# An antibody Fv against an anti-sigma factor antagonist

How does a binder cover an oily surface with charged lysines beside it? Nonpolar side chains favor burial, while a lysine taken out of water needs polar partners in return. This site on an anti-sigma factor antagonist from Clostridiaceae poses both problems.

Target: MIIETYIQEHIKIVKISGEVNFENYREFGEGLMRSIKGSHNILLDLEGLTYLNSMGLSCIVKAYAFVKKDKRDFKLCALKEPIKKLFTITKLDKMIALYETLEDARSAYKK

Starting Fv: VH: QVQLQQPGAELVQPGTSVRLSCKASGYTFNNYNIHWVKQRPGQGLEWIGEILPLFDFENYNEKFKTKATLTVDKSSSTAYMQLSSLTSEDSAVYYCTRDQIGSAAFLYWGQGTLVTVSA VL: DIQMTQSPASLSASVGETVTITCRASGNIGSDLAWYQQKQGKSPQLLVYNANNLADGVPSRFSGSESGTQYSLKINSLQPEDFGSYYCQHTSKLPYTFGSGTKLELK

Computed backbone of the complex, before any changes:
């Protein structure tokens, strides 16, 4: 699993690729927490994420809680259908903003 | 047979705190969210907030953010709500309720705890 | 926050009549609308979820519908046990908000 970050128009985009599983979820959680530090609103781009288990899902919830406590926005985009189903089954889609595309999410951030 | 068991009543003093319990049974506690709802006598329903046991995470209606604190004890399958700095405005029935698969609607309800704040 | 405007606030009807209660959402909630019945002194009970799905054990004389941001609960051939209060609630995004309620009374 790979985490890449870049800033575009005052938003920190955190791109996640590969699989988050039992073997690597701790590394994923630590890398994700490092990626969301700072003062930028956060957009997780999950286009490259092909597998996510409940431990990886918990890592994302922790990141959301940290960013929300820091009074910054936290949005997700480009979830593949199996990943999106995890959010809808757990009702996380009711509390975390999900967008179909990167551009939809960026439009939601515009003032 | 999903059940949410709540004490029937609490009589409390103004300015104090009270912790209301909601003991869940008949299902896997961590798999569903517990919500709390306030109803003043003769009035409608207000959503206070929710707790997600799977994630140790809670969400609040902004109106109740400083009034209510939601917690769980997973080992006893029990949810709690603490109400702080009690006033007469807090006198109400407080329900715990659980959502369902396929919808965030509230399928199972406790019988409610009547909180009376006496002068 | 999305507000639910429920009407009427009260309604008198006779057994055997057909009644309709409505809720209007202040924003787009799709089908994320529930209806509850509450009898005096009792907990609310789920009647309808996802706008038009009957909860298990709810009689078929109850039905829910949606049109745009307007949602209706219809009760055909009203029975004595149907008197009480009715609430809509959206579950689209937090916070989940309820309508103000409709008290259905025997005429």
């Amino acid at each position: 699993m790979i985490i890449e970050t870049y800033i575009q128009e005052h938003i920190k985009i955190v791109k996640i690729s590969g699989e988050v599983n039992f073997e690597n979820y701790r590394e994923f959680g630590e890398g994700l927490m490092r990626s969301i530090k700072g003062s930028h609103n956060i957009l997780l781009d999950l286009e490259g994420l092909t597998y996510l288990n409940s431990m990886g899902l918990s890592c994302i919830v922790k990141a959301y809680a940290f960013v929300k406590k820091d009074k910054r926005d936290f949005k997700l985009c480009a979830l593949k259908e199996p990943i999106k189903k995890l959010f809808t089954i757990t009702k996380l889609d009711k509390m975390i903003a999900l967008y179909e595309t990167l551009e939809d999410a960026r439009s939601a951030y515009k003032k | 047979q999903v059940q949410l068991q709540q004490p029937g009543a609490e009589l409390v003093q103004p300015g104090t705190s009270v912790r209301l319990s909601c003991k869940a049974s008949g299902y896997t506690f961590n798999n569903y969210n517990i919500h709390w709802v306030k109803q003043r006598p003769g009035q409608g329903l207000e959503w206070i907030g929710e707790i997600l046991p799977l994630f140790d995470f809670e969400n609040y209606n902004e109106k109740f953010k400083t009034k209510a604190t939601l917690t769980v004890d997973k080992s006893s399958s029990t949810a709690y709500m603490q109400l702080s700095s009690l006033t007469s405005e807090d006198s109400a029935v407080y329900y715990c309720t659980r959502d369902q698969i396929g919808s965030a609607a509230f399928l199972y309800w406790g019988q409610g705890t009547l909180v009376t704040v006496s002068a | 926050d999305i507000q639910m405007t429920q009407s009427p606030a009260s309604l008198s009807a006779s057994v055997g009549e057909t009644v309709t209660i409505t809720c209007r959402a202040s924003g787009n909630i799709g089908s994320d609308l529930a209806w509850y019945q509450q009898k005096q002194g009792k907990s609310p009970q789920l009647l309808v979820y996802n706008a038009n799905n009957l909860a298990d054990g709810v009689p078929s004389r109850f039905s829910g519908s949606e049109s745009g941001t307007q949602y209706s609960l219809k009760i055909n051939s009203l029975q004595p046990e149907d008197f009480g209060s009715y609430y809509c609630q959206h579950t689209s995004k937090l916070p989940y908000t309820f309508g103000s309620g409709t008290k259905l009374e025997l005429k």

Numbering is sequential along each chain and follows no antibody scheme. All structures and binding effects here come from computation, not measurement.

At the start, heavy-chain CDR-H2 covers a helical patch that includes target Leu57, Val61, Tyr64, Leu92 and Met95. CDR-H3 meets target Lys91, and the light-chain loops gather around target Lys94. Each step mutates, and is compared with, the best design so far.

## The helical patch and its neighboring lysines

Q: What's the effect of heavy-chain N59M with light-chain T91W and L94M on binding?

A: Strongly negative, by prediction. Heavy-chain Asn59 originally hydrogen-bonds to target Lys68, which methionine is ill suited to do. Both light-chain positions, in CDR-L3, hold target Lys94 through their backbones. The variant has no reliable pose, so the cause stays open.

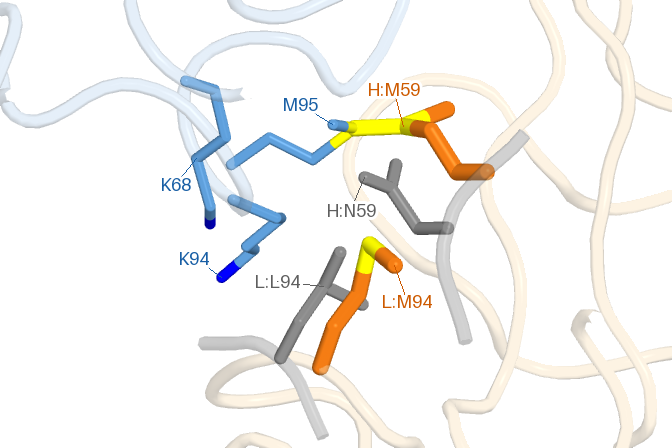
Heavy-chain N59M and light-chain L94M beside target Lys68, Lys94 and Met95, with old side chains gray, new ones orange and target residues blue. Each close-up shows one of several predicted models, with close polar atoms joined by dashes; some don't hold up in repeat predictions, and the text doesn't count them.

Q: Does binding get worse or better with heavy-chain F55V, D99W and S103N?

A: Much worse, the model predicts. Heavy-chain Phe55 lies against target Leu57, Ser58, Val61, Thr90 and Leu92, and heavy-chain Asp99 forms a salt bridge with target Lys91. Valine offers less surface and tryptophan no charge, either of which may explain why no clear pose emerges.

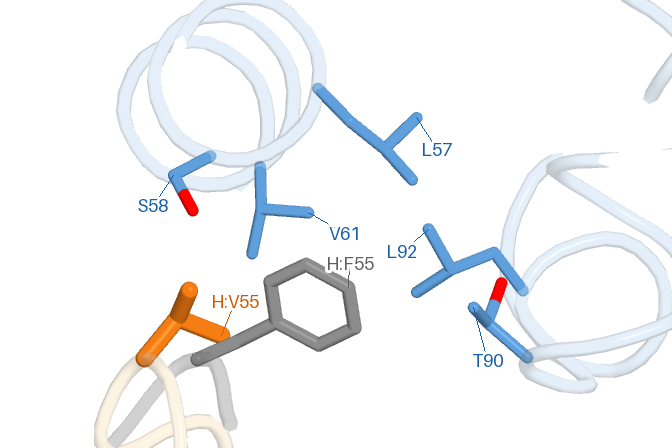
Heavy-chain F55V, overlaid on the earlier pose, among target Leu57, Val61 and Leu92.

Q: What's the verdict on heavy-chain F55M with light-chain S92W?

A: Unfavorable, with far weaker predicted binding. Methionine stays nonpolar but lacks the flat ring, while tryptophan adds bulk where serine only grazes target Lys94. The complex is too uncertain to show which matters.

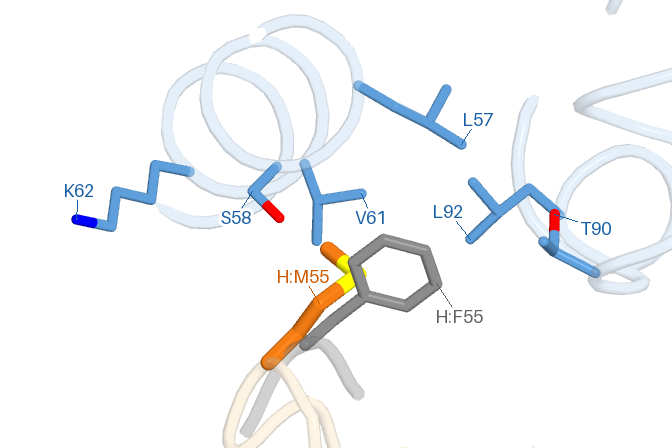
Heavy-chain F55M, overlaid on the earlier pose, near target Ser58, Val61 and Leu92.

Q: How do heavy-chain L52V and D99E with light-chain S92E look for binding?

A: Poor; modelled binding deteriorates sharply. Valine shortens the leucine resting on target Met95, and glutamate lengthens the acid paired with target Lys91. Reach may matter as much as chemistry, though there is no dependable structure to check.

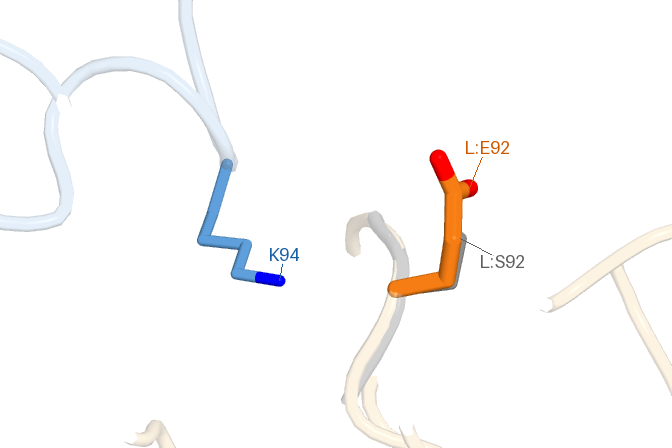
Light-chain S92E, overlaid on the earlier pose, beside target Lys94.

Q: Do heavy-chain P53L and light-chain T91V leave binding unchanged?

A: No, predicted binding goes up, and both mutations are carried forward. Heavy-chain position 53, in CDR-H2, makes no lasting contact before or after, and light-chain Val91 keeps threonine's backbone hydrogen bond to target Lys94. Meanwhile heavy-chain Phe57 loses touch with target Val61, and heavy-chain Asn59 loses its bond to target Lys68. These contacts don't explain the gain.

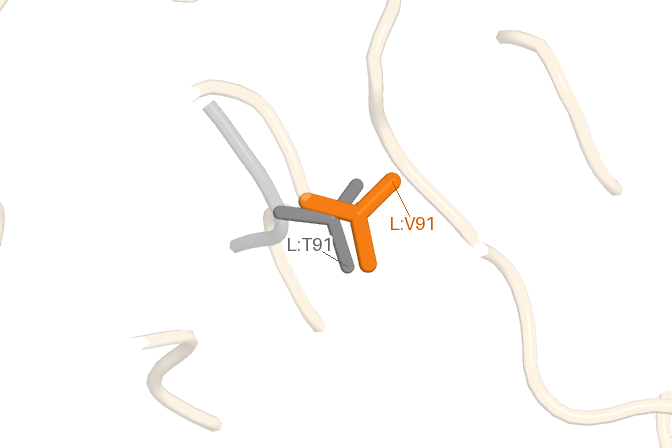
Light-chain T91V, with no target residue close enough to draw.

## Around target Lys94 and Met95

Q: What's the effect of heavy-chain S103D with light-chain S92E and K93Y?

A: Very negative, as computed. Heavy-chain Ser103 now has a backbone hydrogen bond to target Lys91, while both light-chain residues merely brush target Lys94. Acids might seem to suit these lysines, yet this variant cannot be placed with confidence.

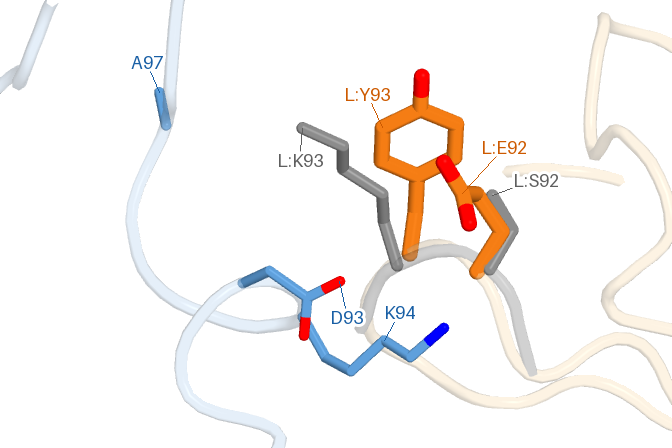
Light-chain S92E and K93Y, overlaid on the earlier pose, near target Asp93, Lys94 and Ala97.

Q: Is binding worse or better with heavy-chain N59I and light-chain S92H?

A: Far worse, by prediction. Isoleucine turns a glancing contact with target Met95 into packing, histidine skims target Lys94 as serine does, and heavy-chain Asp99 gains packing against target Lys91. Nothing in these contacts accounts for the loss.

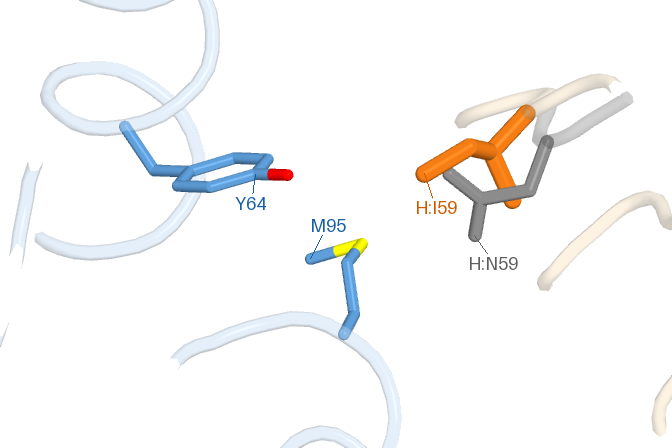
Heavy-chain N59I beside target Tyr64 and Met95.

Q: What's the verdict on heavy-chain L52R and F57L with light-chain Y96R?

A: Unfavorable, with much weaker binding expected. Beforehand, heavy-chain Leu52 and Phe57 both cover target Met95, and light-chain Tyr96 lies along target Lys94. Afterward, no trustworthy pose remains. Arginine plausibly fits badly beside both a methionine and another positive charge.

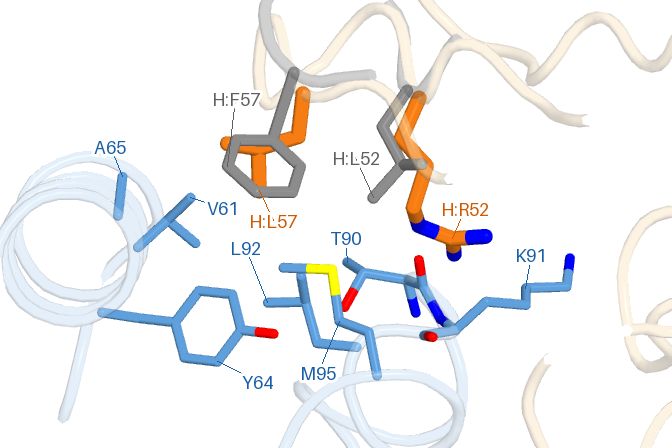
Heavy-chain F57L and L52R, overlaid on the earlier pose, near target Tyr64, Leu92 and Met95.

Q: How do heavy-chain I34M, F57Y and Q100A look?

A: Promising: predicted binding improves, and all three are kept. Heavy-chain Tyr57 adds a hydroxyl while preserving the ring's contacts with target Tyr64, Ala65 and Met95. Heavy-chain Ala100 retains the backbone hydrogen bond to target Lys91, which needs no glutamine side chain. Heavy-chain position 34, in CDR-H1, has no persistent contact either way, and heavy-chain Ala104 stops resting on target Lys91. The source of the gain is unclear.

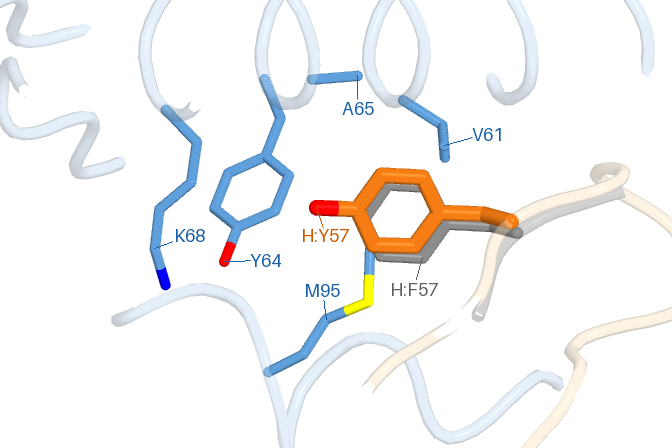
Heavy-chain F57Y among target Tyr64, Ala65, Lys68 and Met95.

## CDR-H3 and CDR-L3

Q: Do heavy-chain I101E and light-chain L33F and S92E leave binding unchanged?

A: Yes, about unchanged in the model, so none is kept. Like the residues they replace, heavy-chain Glu101 only grazes target Lys91 and light-chain Glu92 target Lys94, with no salt bridge. Light-chain position 33 still makes no steady contact. S92E is tolerated here, so it need not be the cause of the earlier losses.

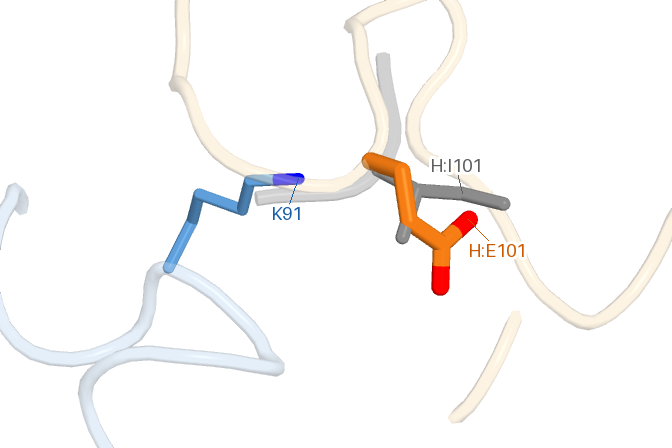
Heavy-chain I101E beside target Lys91.

Q: What's the effect of heavy-chain S103W with light-chain V91T and S92Y?

A: Sharply negative, the model says. Heavy-chain Ser103 and light-chain Val91 supply backbone bonds to the target lysines, and the variant has no settled pose. Threonine makes the same bond in the starting design, so crowding by the new rings is plausible, though the reversion may also cost something.

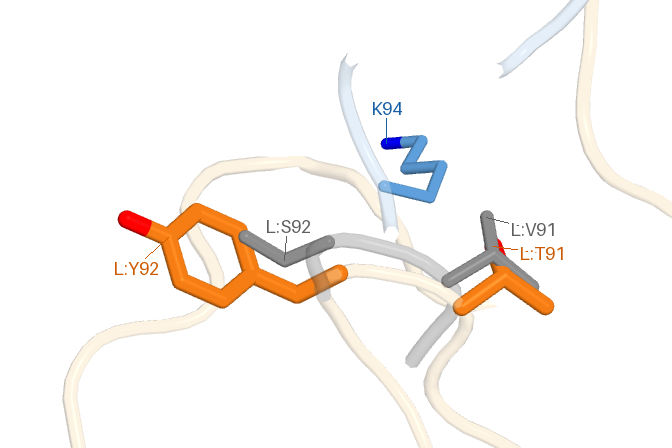
Light-chain V91T and S92Y beside target Lys94.

Q: Does binding get worse or better with heavy-chain L54Y and D99Y plus light-chain V91W?

A: Much worse, as modelled. Large rings replace a leucine brushing target Thr90, the acid paired with target Lys91 and the valine bonded to target Lys94. Lost charge or added bulk could be responsible, but the new contacts are unresolved.

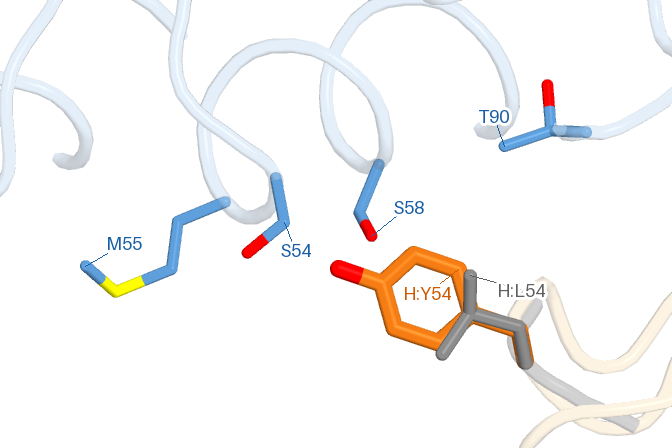
Heavy-chain L54Y, overlaid on the earlier pose, near target Ser54, Met55, Ser58 and Thr90.

## The aromatic contacts of CDR-H2 and CDR-L3

Q: What's the verdict on heavy-chain N33W and F55H with light-chain S92D?

A: Unfavorable, with far weaker computed binding. Histidine offers a smaller, more polar ring to the patch around target Leu57 and Leu92. Tryptophan enlarges a CDR-H1 residue that just reaches target Thr90 and Lys91. Either could contribute, though the pose is too doubtful to tell.

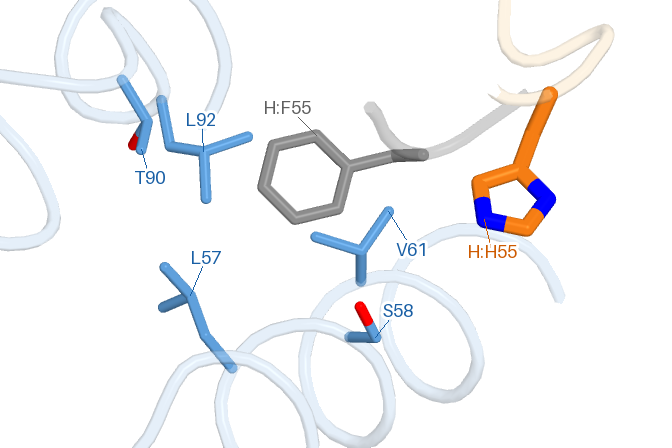
Heavy-chain F55H, overlaid on the earlier pose, among target Leu57, Val61 and Leu92.

Q: How does heavy-chain S103W with light-chain K93W and Y96F look?

A: Poor; predicted binding falls steeply. Light-chain Trp93 spreads over target Lys94, Met95, Ile96 and Ala97, where lysine makes only faint contact, and light-chain Phe96 stays against target Lys94. But heavy-chain Trp103 loses the backbone bond to target Lys91, and the binder shifts. The extra packing apparently cannot compensate.

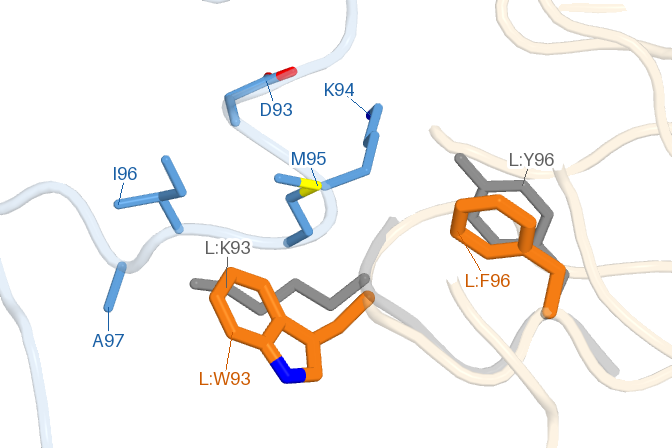
Light-chain K93W and Y96F near target Lys94, Met95, Ile96 and Ala97.

Q: Do heavy-chain F55Q and Y57W with light-chain S92W leave binding unchanged?

A: No, expected binding goes far down. Both rings on the target's helical patch change, one to a polar amide and the other to a bulkier indole, and bulk also arrives beside target Lys94. The fit probably suffers, although no convincing pose shows how.

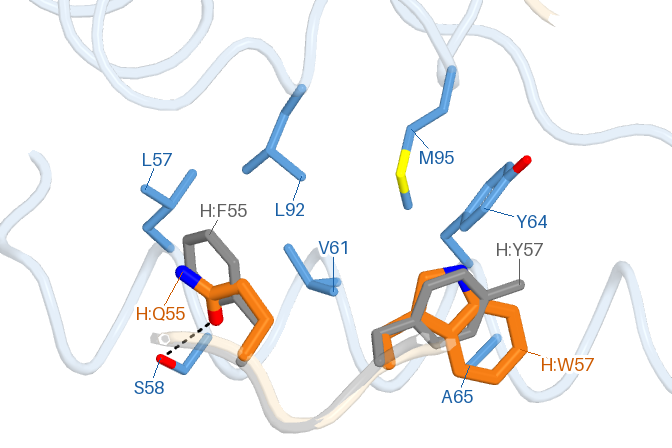
Heavy-chain F55Q and Y57W near target Leu57, Val61, Tyr64 and Met95.

Q: What's the effect of light-chain S92Q and Y96H?

A: Strongly negative, by prediction. Glutamine, like serine, hardly meets target Lys94, while histidine gives up most of tyrosine's packing on it. A lysine's hydrocarbon stem may prefer the larger, less polar ring, though Y96H is not tested alone.

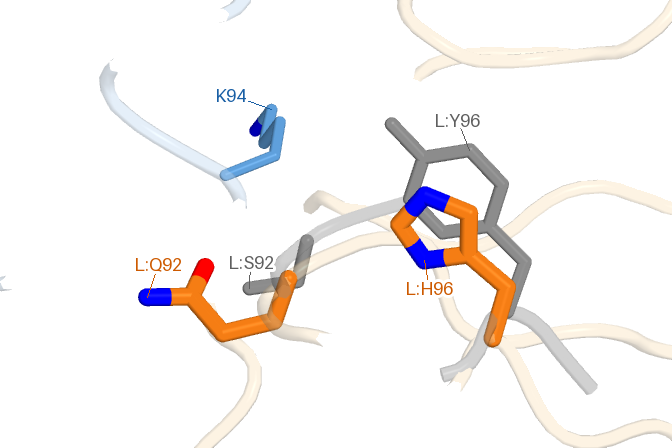
Light-chain Y96H and S92Q beside target Lys94.

Q: Is binding worse or better with heavy-chain F55S and Y57F plus light-chain V91Y?

A: Far worse, in the model. Serine removes the ring covering target Leu57 and Leu92, Y57F undoes a retained mutation, and tyrosine may crowd the backbone bond to target Lys94. With no credible pose, their effects cannot be separated.

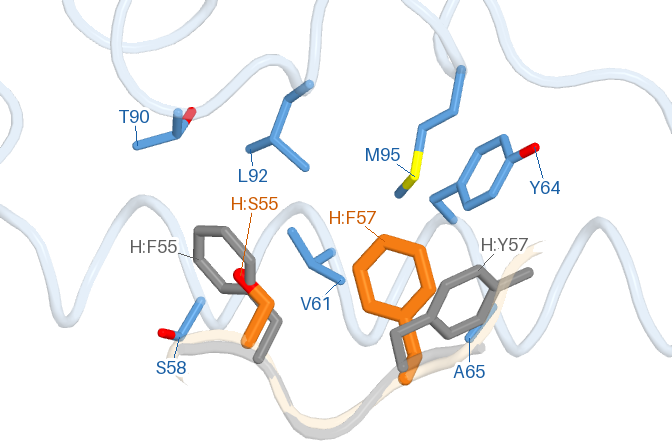
Heavy-chain F55S and Y57F, overlaid on the earlier pose, near target Val61, Tyr64 and Met95.

## The whole interface

The best design overall carries heavy-chain I34M, P53L, F57Y and Q100A with light-chain T91V. It is predicted to bind far better than the start, and its interface is confidently modelled.

Final Fv: VH: QVQLQQPGAELVQPGTSVRLSCKASGYTFNNYNMHWVKQRPGQGLEWIGEILLLFDYENYNEKFKTKATLTVDKSSSTAYMQLSSLTSEDSAVYYCTRDAIGSAAFLYWGQGTLVTVSA VL: DIQMTQSPASLSASVGETVTITCRASGNIGSDLAWYQQKQGKSPQLLVYNANNLADGVPSRFSGSESGTQYSLKINSLQPEDFGSYYCQHVSKLPYTFGSGTKLELK

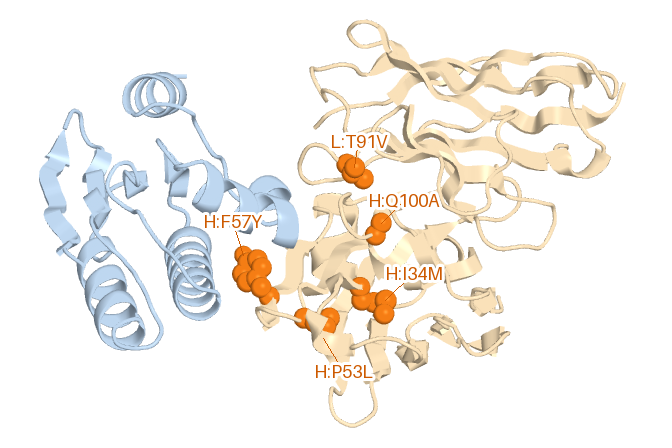
The final complex, with the target pale blue, the binder pale orange and side chains that differ from the start as orange spheres.

On the target's helical patch, the predictions favor nonpolar and aromatic cover from heavy-chain Leu52, Phe55 and Tyr57. For target Lys91, they favor a short acid, heavy-chain Asp99, with backbone bonds from the small heavy-chain Ala100 and Ser103. For target Lys94, they favor a salt bridge from light-chain Asp32, backbone bonds from light-chain Val91 and Leu94, and packing from light-chain Tyr96 and heavy-chain Ala104.

The predictions disfavor variants that replace heavy-chain Leu52, Phe55 or Asp99, put large rings at heavy-chain position 103 or light-chain positions 91 and 92, or make light-chain position 96 more polar. Because the mutations come in groups, these are patterns across steps and do not isolate any single change.